The surface this antibody Fv covered was a short loop of glycine, valine and arginine, flanked by helices bearing hydrophobic patches and several positive charges. It belonged to an HTH luxR-type domain-containing protein from Ralstonia.

Target sequence: MLAERSPLAQLQERLAPHESRVLHLLLTEAAEKQIAEQLGLAISTTHSYITNVYRKFGVRGRAGLMSLWLKEMQNR

Starting design: VH: QVQLQETGGGLVQPGGSMKISCVTSGFTFSDYGMSWVRQSPGKGLEWVAEINTQLAFGTTYYAPSVKGRFTVSRDDSQNMVYLQMNNLRAEDTGIYYCAQIDSDIWGMGYWGQGTTVTVSS VL: DIVLTQTPLTLPVSPGQRATISCRASQSSDDVDYDYYNWYQQKPGQPPKLLVHAATNLASGVPARFSGSGSGTDFTLTIHPVEPEDFATYYCQQMSDFYVTFGGGTKLEIK

Computed backbone of the complex, before any changes:
């Protein structure tokens, strides 16, 4: 078993549990309102979790976030 | 103390190539994205390129005016960011700044003093 | 592509007065795609200096006479009272997912 984790695994470990759930829905193209409804969160809380996910991944939006998964697939 | 210093500017003929560099100190370079921004009297400030951290796969982004001609790169072991400029044109003339991108605020809080690139016959 | 339009291009004011600089984006990002609006000050022979980030937040060390406001596509930098050291060029900036755009600049001049 390798001791060093992939870049995406390292980034995902920086997320709080609520942020991890938000990440997975962001990757499904769900709208902010849909994410809030599915997770039982207020819109303002959902917004904060989304921006924290972007900040922790060093990206500014959903397409940038998704591109990280494409980059990881290319490096396999 | 955070410092950024650009070098490598000068005079180049149209169609020529030039590589400029930015050496950094006073912060953990590998934690930050970096950007090149240029300025000429006729254009004001113009964003040129950006490179993300290695954890974000060193992803690069370019302004449409330079895409295909310019390449941004980084060397985290030396705390440096580079800009390779090919097929240079008169409109590429300007002062080139490197800047640190702070993802906690999504702003460019630290800039170098700039290096001048002049594209002229 | 987003265009940032700054008005006015040149703003003459006297020290002690209020200066108001506007920045308008041609469009905004949608839903979960956020745009980040910043203001920079630049004096001759110097690099730009970050004044405001996220439209309203003063950067460290920036005097309280500067303030940013606005939302959506319309943003304002206000300086009150204008001090002699504030005569400079001001740029708005938008950072989005794949690109960064600057406004054309506003030169604050002594009246």
């Amino acid at each position: 078993m390798l001791a060093e984790r992939s870049p995406l695994a390292q980034l995902q470990e920086r997320l709080a549990p609520h942020e991890s759930r938000v990440l997975h829905l962001l990757l499904t193209e769900a709208a902010e309102k849909q994410i809030a409804e599915q997770l039982g969160l207020a819109i303002s809380t959902t917004h904060s979790y989304i921006t924290n996910v972007y900040r922790k991944f060093g990206v500014r939006g959903r397409a940038g976030l998704m591109s990280l998964w494409l980059k990881e697939m290319q490096n396999r | 103390q955070v410092q950024l210093q650009e070098t490598g500017g000068g005079l180049v003929q149209p169609g020529g190539s030039m590589k400029i560099s930015c050496v950094t100190s006073g912060f953990t370079f590998s934690d930050y994205g970096m950007s090149w921004v240029r300025q000429s009297p006729g254009k004001g400030l113009e964003w040129v390129a950006e490179i993300n951290t290695q954890l974000a796969f060193g992803t690069t982004y370019y302004a449409p005016s330079v895409k295909g001609r310019f390449t941004v790169s980084r060397d985290d072991s030396q705390n440096m960011v580079y800009l390779q400029m090919n097929n240079l044109r008169a409109e590429d003339t300007g002062i080139y700044y490197c800047a640190q991108i702070d993802s906690d605020i999504w702003g460019m809080g630290y800039w170098g003093q700039g290096t001048t690139v002049t594209v002229s016959s | 592509d987003i265009v940032l339009t700054q008005t006015p291009l040149t703003l003459p004011v006297s020290p002690g007065q209020r200066a108001t600089i506007s920045c308008r984006a041609s469009q905004s990002s949608d839903d979960v795609d956020y745009d980040y609006y910043n203001w920079y000050q630049q004096k001759p022979g110097q690099p730009p200096k970050l004044l405001v980030h996220a439209a309203t937040n003063l950067a460290s060390g920036v005097p309280a006479r500067f303030s940013g406001s606005g939302s959506g596509t319309d943003f304002t930098l206000t300086i009150h009272p204008v001090e002699p050291e504030d005569f400079a060029t001001y740029y708005c900036q938008q950072m989005s997912d794949f690109y960064v755009t600057f406004g054309g600049g506003t030169k604050l001049e002594i009246k």

Every structure and outcome here was computed, and none was measured in an experiment. Numbering runs sequentially along each chain. Binder residues are marked heavy or light, and all others belong to the target. Each step mutated the baseline, the best design up to that point.

## Step 1: Neighbours in light CDR3

Light M95->Y with light S96->Q produced far weaker predicted binding. Light M95 had rested against R60 in the target's loop, while light S96 hydrogen-bonded to it through the backbone. The variant could not be placed reliably, so crowding by the larger side chains was only a possible explanation.

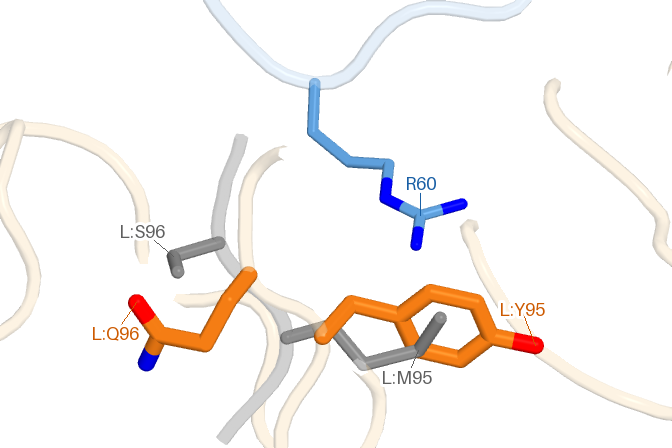
Light M95->Y and light S96->Q beside R60, with old side chains gray, new ones orange and target residues blue. Dashes in these pictures mark polar contacts in a single prediction; the description keeps to bonds found in a majority of the models.

## Step 2: Smaller residues in light CDR1

The variant with light D31->G and light Y36->L was predicted to bind about as well as the baseline, which was kept. Leucine lay against R60 as tyrosine had. Glycine gave up contacts with A31 and E32, and light V32 lost some of its own, but removing a negative charge near E32 may have compensated.

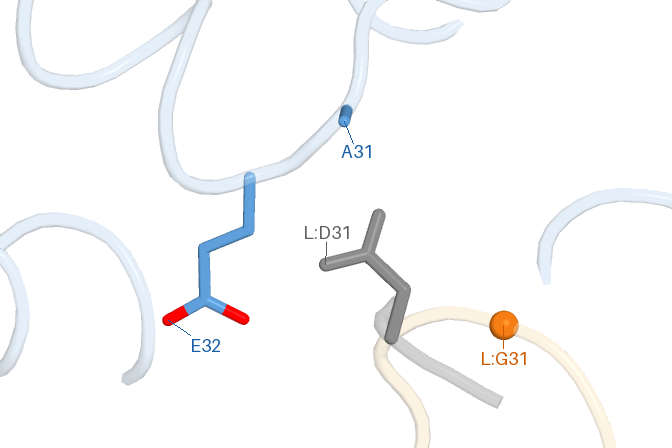
Light D31->G beside target A31 and E32.

## Step 3: Both chains around R60

When heavy E50->D and light M95->Q were introduced, predicted binding declined. The shorter acid kept its salt bridge to R60, and glutamine added a hydrogen bond where methionine had only packed. Light F98 lost touch with G64, but the contacts offered no clear explanation.

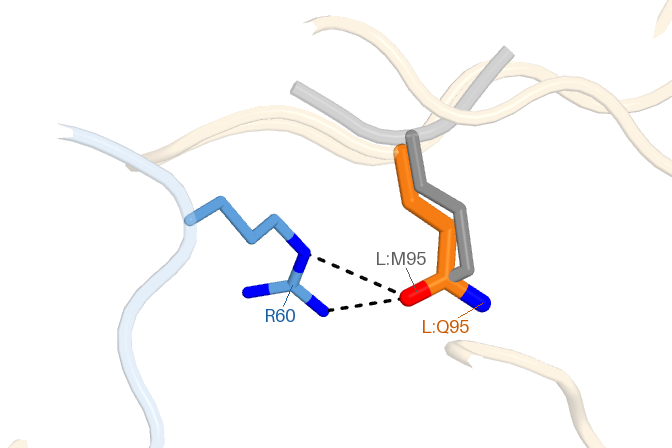
Light M95->Q next to target R60.

## Step 4: Bulkier light-chain residues

Light Y34->W with light S96->I produced much weaker modelled binding. The tyrosine had hydrogen-bonded to E32 and H47 and lain along H47, I50, T51 and Y54. Tryptophan lost those bonds and the T51 contact, while isoleucine preserved the backbone bond to R60. Either the missing hydroxyl or the added bulk could have been responsible.

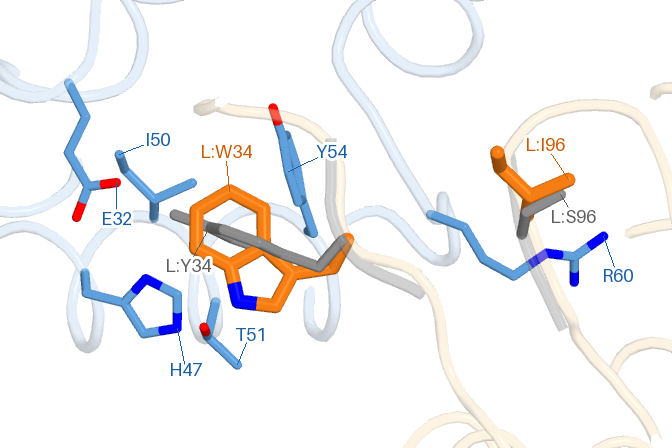
Light Y34->W and light S96->I among target E32, H47, I50, T51, Y54 and R60.

## Step 5: A valine and a charge reversal

The variant with heavy S103->V and light D33->K was a weaker predicted binder than the baseline. Valine made fuller contact with R55, but lysine lost the aspartate's hydrogen bond to the R62 backbone, and neighbouring light-chain contacts loosened. A positive charge plausibly suited this arginine-rich stretch poorly.

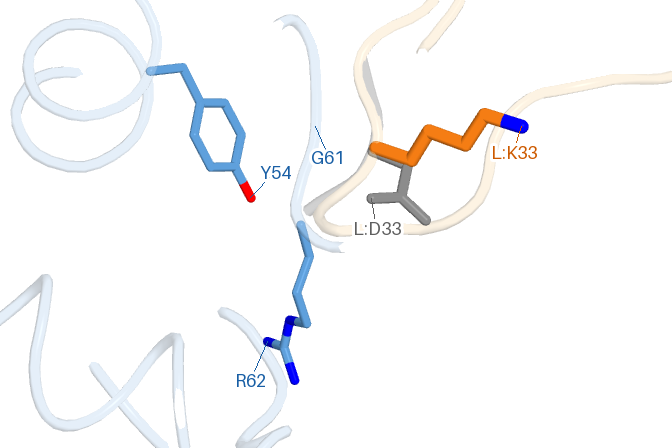
Light D33->K near target Y54, G61 and R62.

## Step 6: Rearranging acids

When heavy D104->Y, light D31->S and light Y34->E went in, computed binding declined. The new tyrosine touched R55 without the old salt bridge, and serine lost the bond to the E32 backbone. Glutamate hydrogen-bonded to H47 and T51 but left I50 and Y54, perhaps sacrificing useful hydrophobic contact.

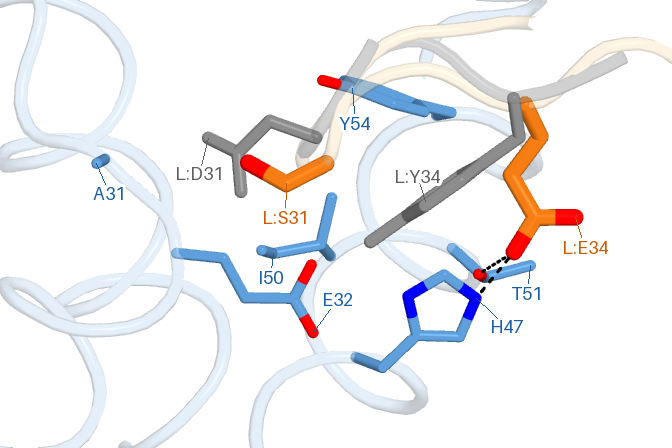
Light Y34->E and light D31->S with target A31, E32, H47, I50, T51 and Y54.

## Step 7: Leucine and glycine in light CDR1

Light V32->L with light Y34->G produced weaker predicted binding. Leucine stayed against I50 and R62 and gained a backbone bond with R62. Glycine, having no side chain, vacated the tyrosine's patch around H47, while light D31 and light D33 lost their bonds to the target's backbone. The loop as a whole may have sat less well.

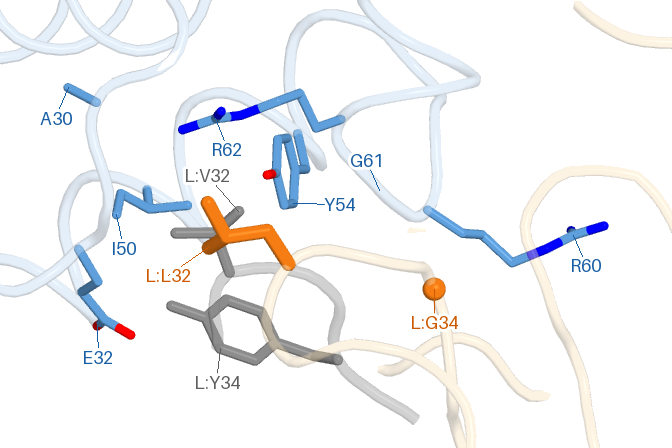
Light V32->L and light Y34->G near target E32, I50, Y54 and R60 to R62.

## Step 8: A leucine in each chain

The variant with heavy F57->L and light V32->L was a stronger predicted binder and became the baseline. Heavy L57 kept the phenylalanine's contacts with P7, L8, L68, K71 and E72 and added a backbone hydrogen bond to K71. Light L32 traded L26 for A31 and again bonded to the R62 backbone, this time with light Y34 present. Leucine seemed to fit both largely nonpolar sites, though neither mutation was tested alone.

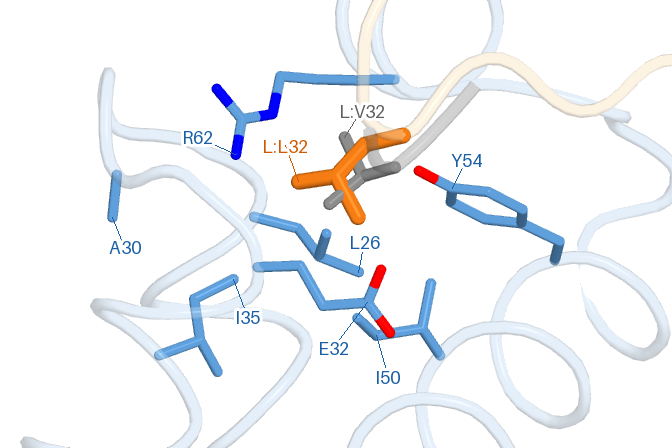
Light V32->L among target L26, E32, I50, Y54 and R62.

## Step 9: A glycine and a longer acid

When light Y34->G and light D97->E were introduced, predicted binding held steady, and the baseline stayed. Glycine again abandoned the patch around H47. Glutamate hydrogen-bonded to the backbone from G61 to G64, exchanging the aspartate's R60 bond for R62, and pressed against A63. That may have offset the missing ring.

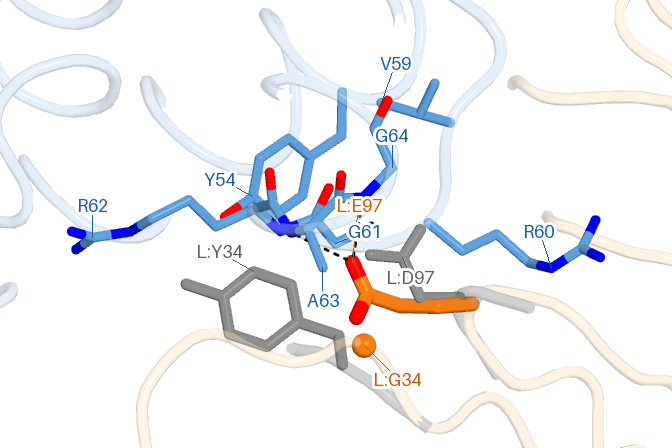
Light D97->E and light Y34->G with target Y54 and V59 to G64.

## Step 10: Glutamates and a threonine

Heavy G58->E, heavy S103->T and light D97->E together produced tighter predicted binding and were carried forward. Heavy E58 only grazed K71, as glycine had, and threonine lost the serine's bond to the R55 backbone. Light E97 gained packing on A63 and a bond to the R62 backbone. Its longer reach was a plausible source of the gain, but was not isolated.

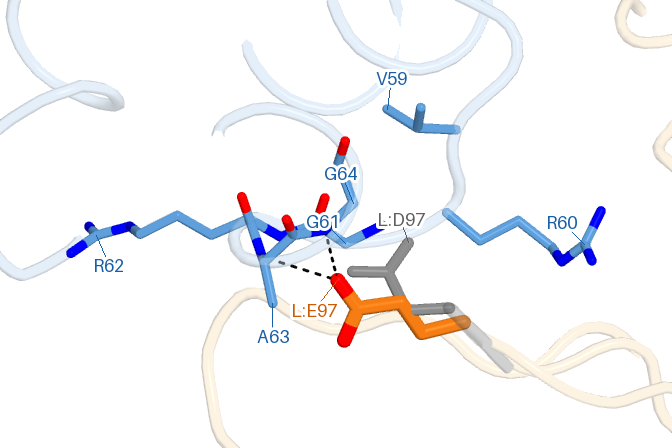
Light D97->E along target V59 to G64.

## Step 11: Glycine out, glycine in

The variant with heavy G33->L and heavy D104->G was a stronger modelled binder and took over as the baseline. Leucine reached target G58, where glycine had made no lasting contact. Heavy D104 by now only brushed R55, as did its replacement, so removing the acid probably cost little. Heavy T103 settled against R55, while heavy L57 lost contact with L68.

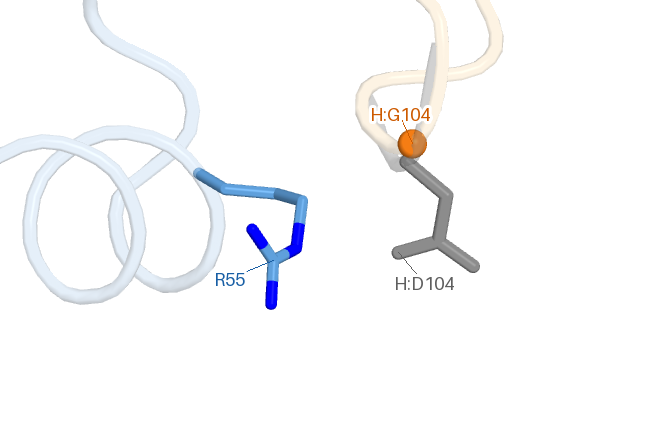
Heavy D104->G beside target R55.

## Step 12: Similar chemistry in heavy CDR2

When heavy N52->Q and heavy L55->I were introduced, predicted binding declined sharply. The asparagine had hydrogen-bonded to the backbone of target F57 and G58, and the leucine had nestled against P7, Q10 and L11. No dependable structure of the complex emerged, though the result hinted that side-chain length or branching mattered here.

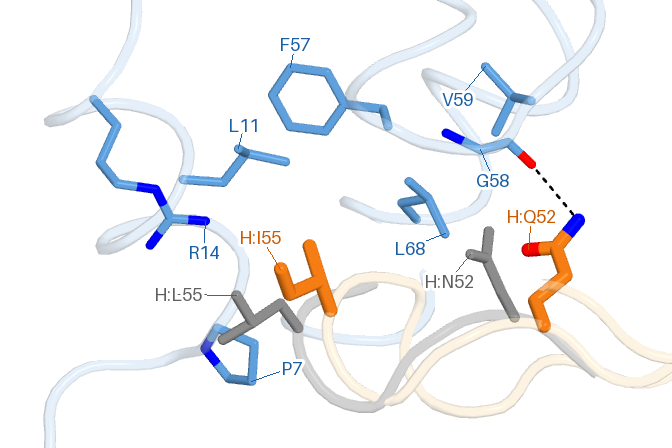
Heavy L55->I and heavy N52->Q near target P7, L11, F57 and G58.

## Step 13: An arginine and a hydroxyl

Heavy L33->R with light F98->Y produced far weaker computed binding. Arginine kept the contact with target G58 and hydrogen-bonded to its backbone, but brought a positive charge close to R60. Tyrosine held A63 and lost G64. Charge repulsion was a likely contributor, although the added hydroxyl could also have hurt.

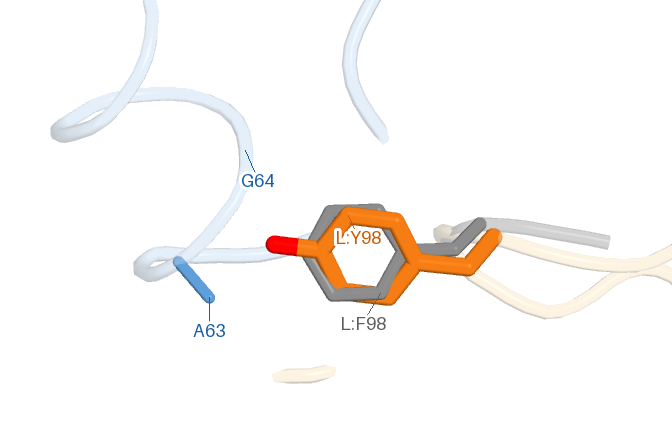
Light F98->Y beside target A63 and G64.

## Step 14: Changing charge and size

The variant with heavy E50->G, heavy T103->R and light F98->W was a far weaker predicted binder than the baseline. It removed the salt-bridge partner of R60, put arginine where threonine had met R55, and enlarged the ring beside A63 and G64. Its position on the target was uncertain, so a charge mismatch remained an inference.

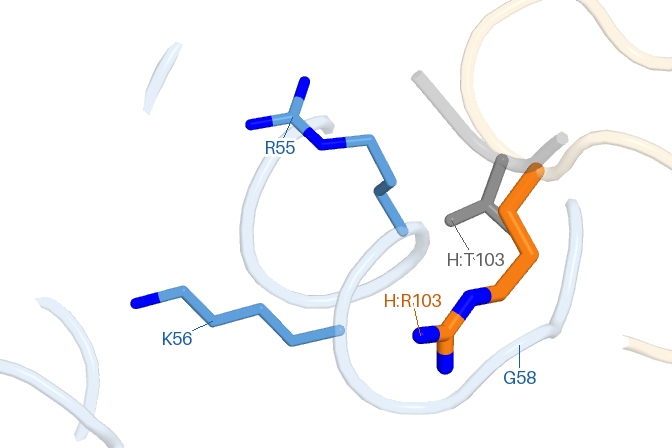
Heavy T103->R near target R55, K56 and G58.

## Step 15: Isoleucine and proline

When heavy L55->I and light D31->P went in, modelled binding fell steeply. Isoleucine kept P7 and L11 but lost Q10, and heavy L33, heavy N52 and heavy T103 also shed contacts. Proline removed the like charge near E32 but held on to nothing. Isoleucine's branch near the backbone may have shifted the heavy chain, or proline may have distorted its own loop.

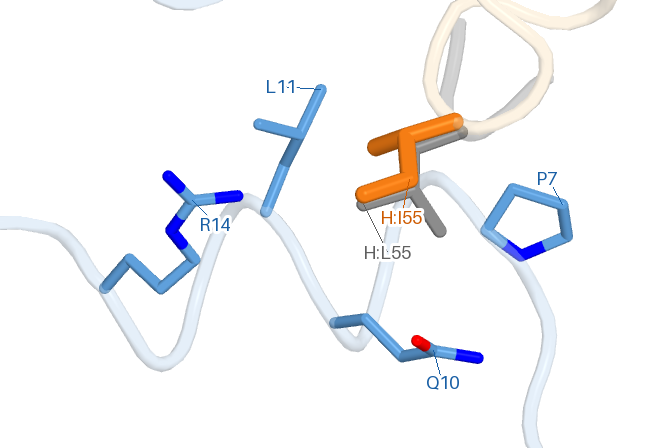
Heavy L55->I with target P7, Q10, L11 and R14.

## Step 16: Heavy CDR2 and CDR3

Heavy L57->E with heavy W106->L produced much weaker predicted binding. Heavy L57 had lain against P7, L8, K71 and E72, and the tryptophan had covered target G58, V59 and R60. The new contacts could not be modelled reliably, but an acid on a largely nonpolar patch and the loss of a broad ring were both plausible costs.

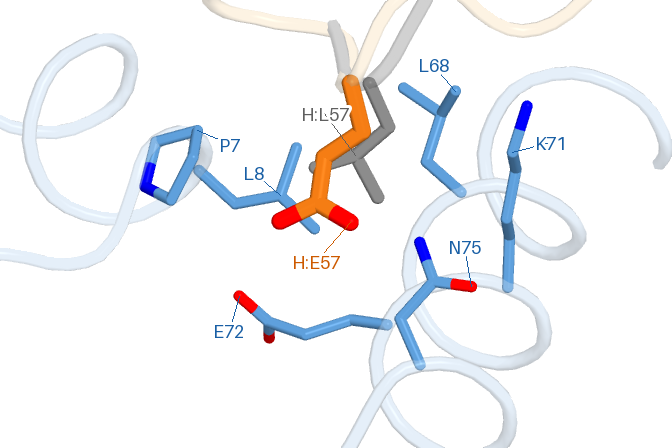
Heavy L57->E, laid onto the earlier design's pose, near target P7, L8, L68, K71 and E72.

## Step 17: Polar residues in heavy CDR2

The variant with heavy L55->D and heavy L57->N was predicted to bind far more weakly than the baseline. The leucines had covered the hydrophobic patch of P7, L8 and L11. No convincing pose was found, possibly because these polar side chains would have had to shed water for little in return.

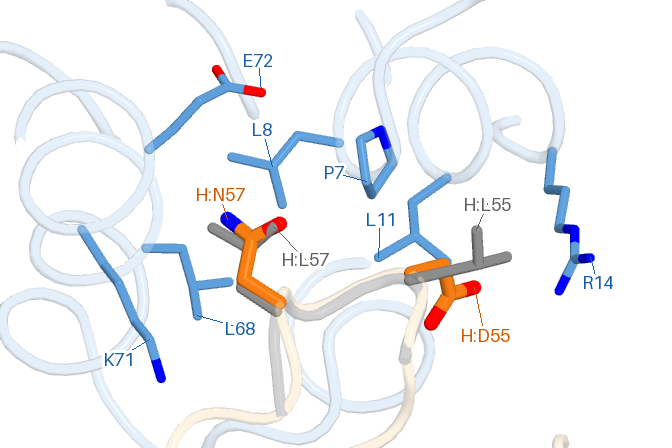
Heavy L57->N and heavy L55->D, laid onto the earlier design's pose, near target P7, L8, L11 and K71.

## What the target wanted

The best design came from step 11 and was predicted to bind far better than the start, with a confidently modelled interface. It carried heavy G33->L, F57->L, G58->E, S103->T and D104->G, plus light V32->L and D97->E.

Final design: VH: QVQLQETGGGLVQPGGSMKISCVTSGFTFSDYLMSWVRQSPGKGLEWVAEINTQLALETTYYAPSVKGRFTVSRDDSQNMVYLQMNNLRAEDTGIYYCAQIDTGIWGMGYWGQGTTVTVSS VL: DIVLTQTPLTLPVSPGQRATISCRASQSSDDLDYDYYNWYQQKPGQPPKLLVHAATNLASGVPARFSGSGSGTDFTLTIHPVEPEDFATYYCQQMSEFYVTFGGGTKLEIK

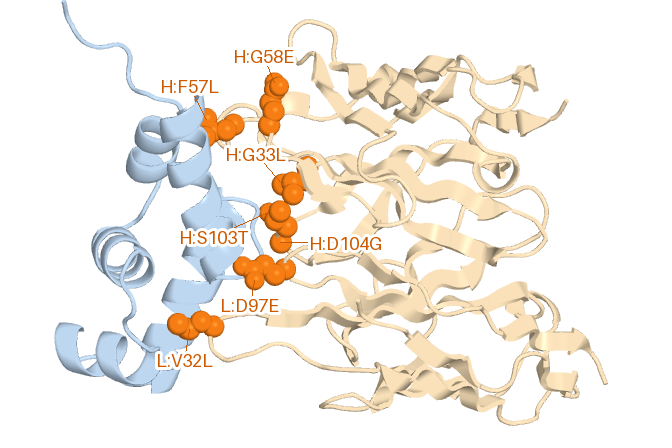
The final complex, with the target pale blue, the binder pale orange and side chains that differ from the start as orange spheres.

Because mutations always came in groups, preferences at single positions remained inferences. The predictions favored enclosing the target's loop, with heavy E50 pairing with R60 and heavy W106, light M95 and light Y36 packed around it. Heavy N52, light D33 and light E97 supplied polar groups for the target's backbone, while heavy L33 and light F98 lay against target G58 and A63 to G64, respectively.

On the flanking helices, the predictions favored hydrophobic side chains: leucines at heavy 55 and heavy 57 over P7, L8 and L11, and at light 32 against I50. Tyrosine suited light 34, although one combination tolerated its loss, and the acid at heavy 104 was dispensable.

They disfavored combinations that added positive charge near the target's arginines, shortened heavy E50, enlarged light M95, light S96 or light F98, or made the heavy CDR2 leucines polar. Even isoleucine at heavy 55 appeared only in much weaker predicted binders, suggesting that this surface wanted a matching shape as well as matching chemistry.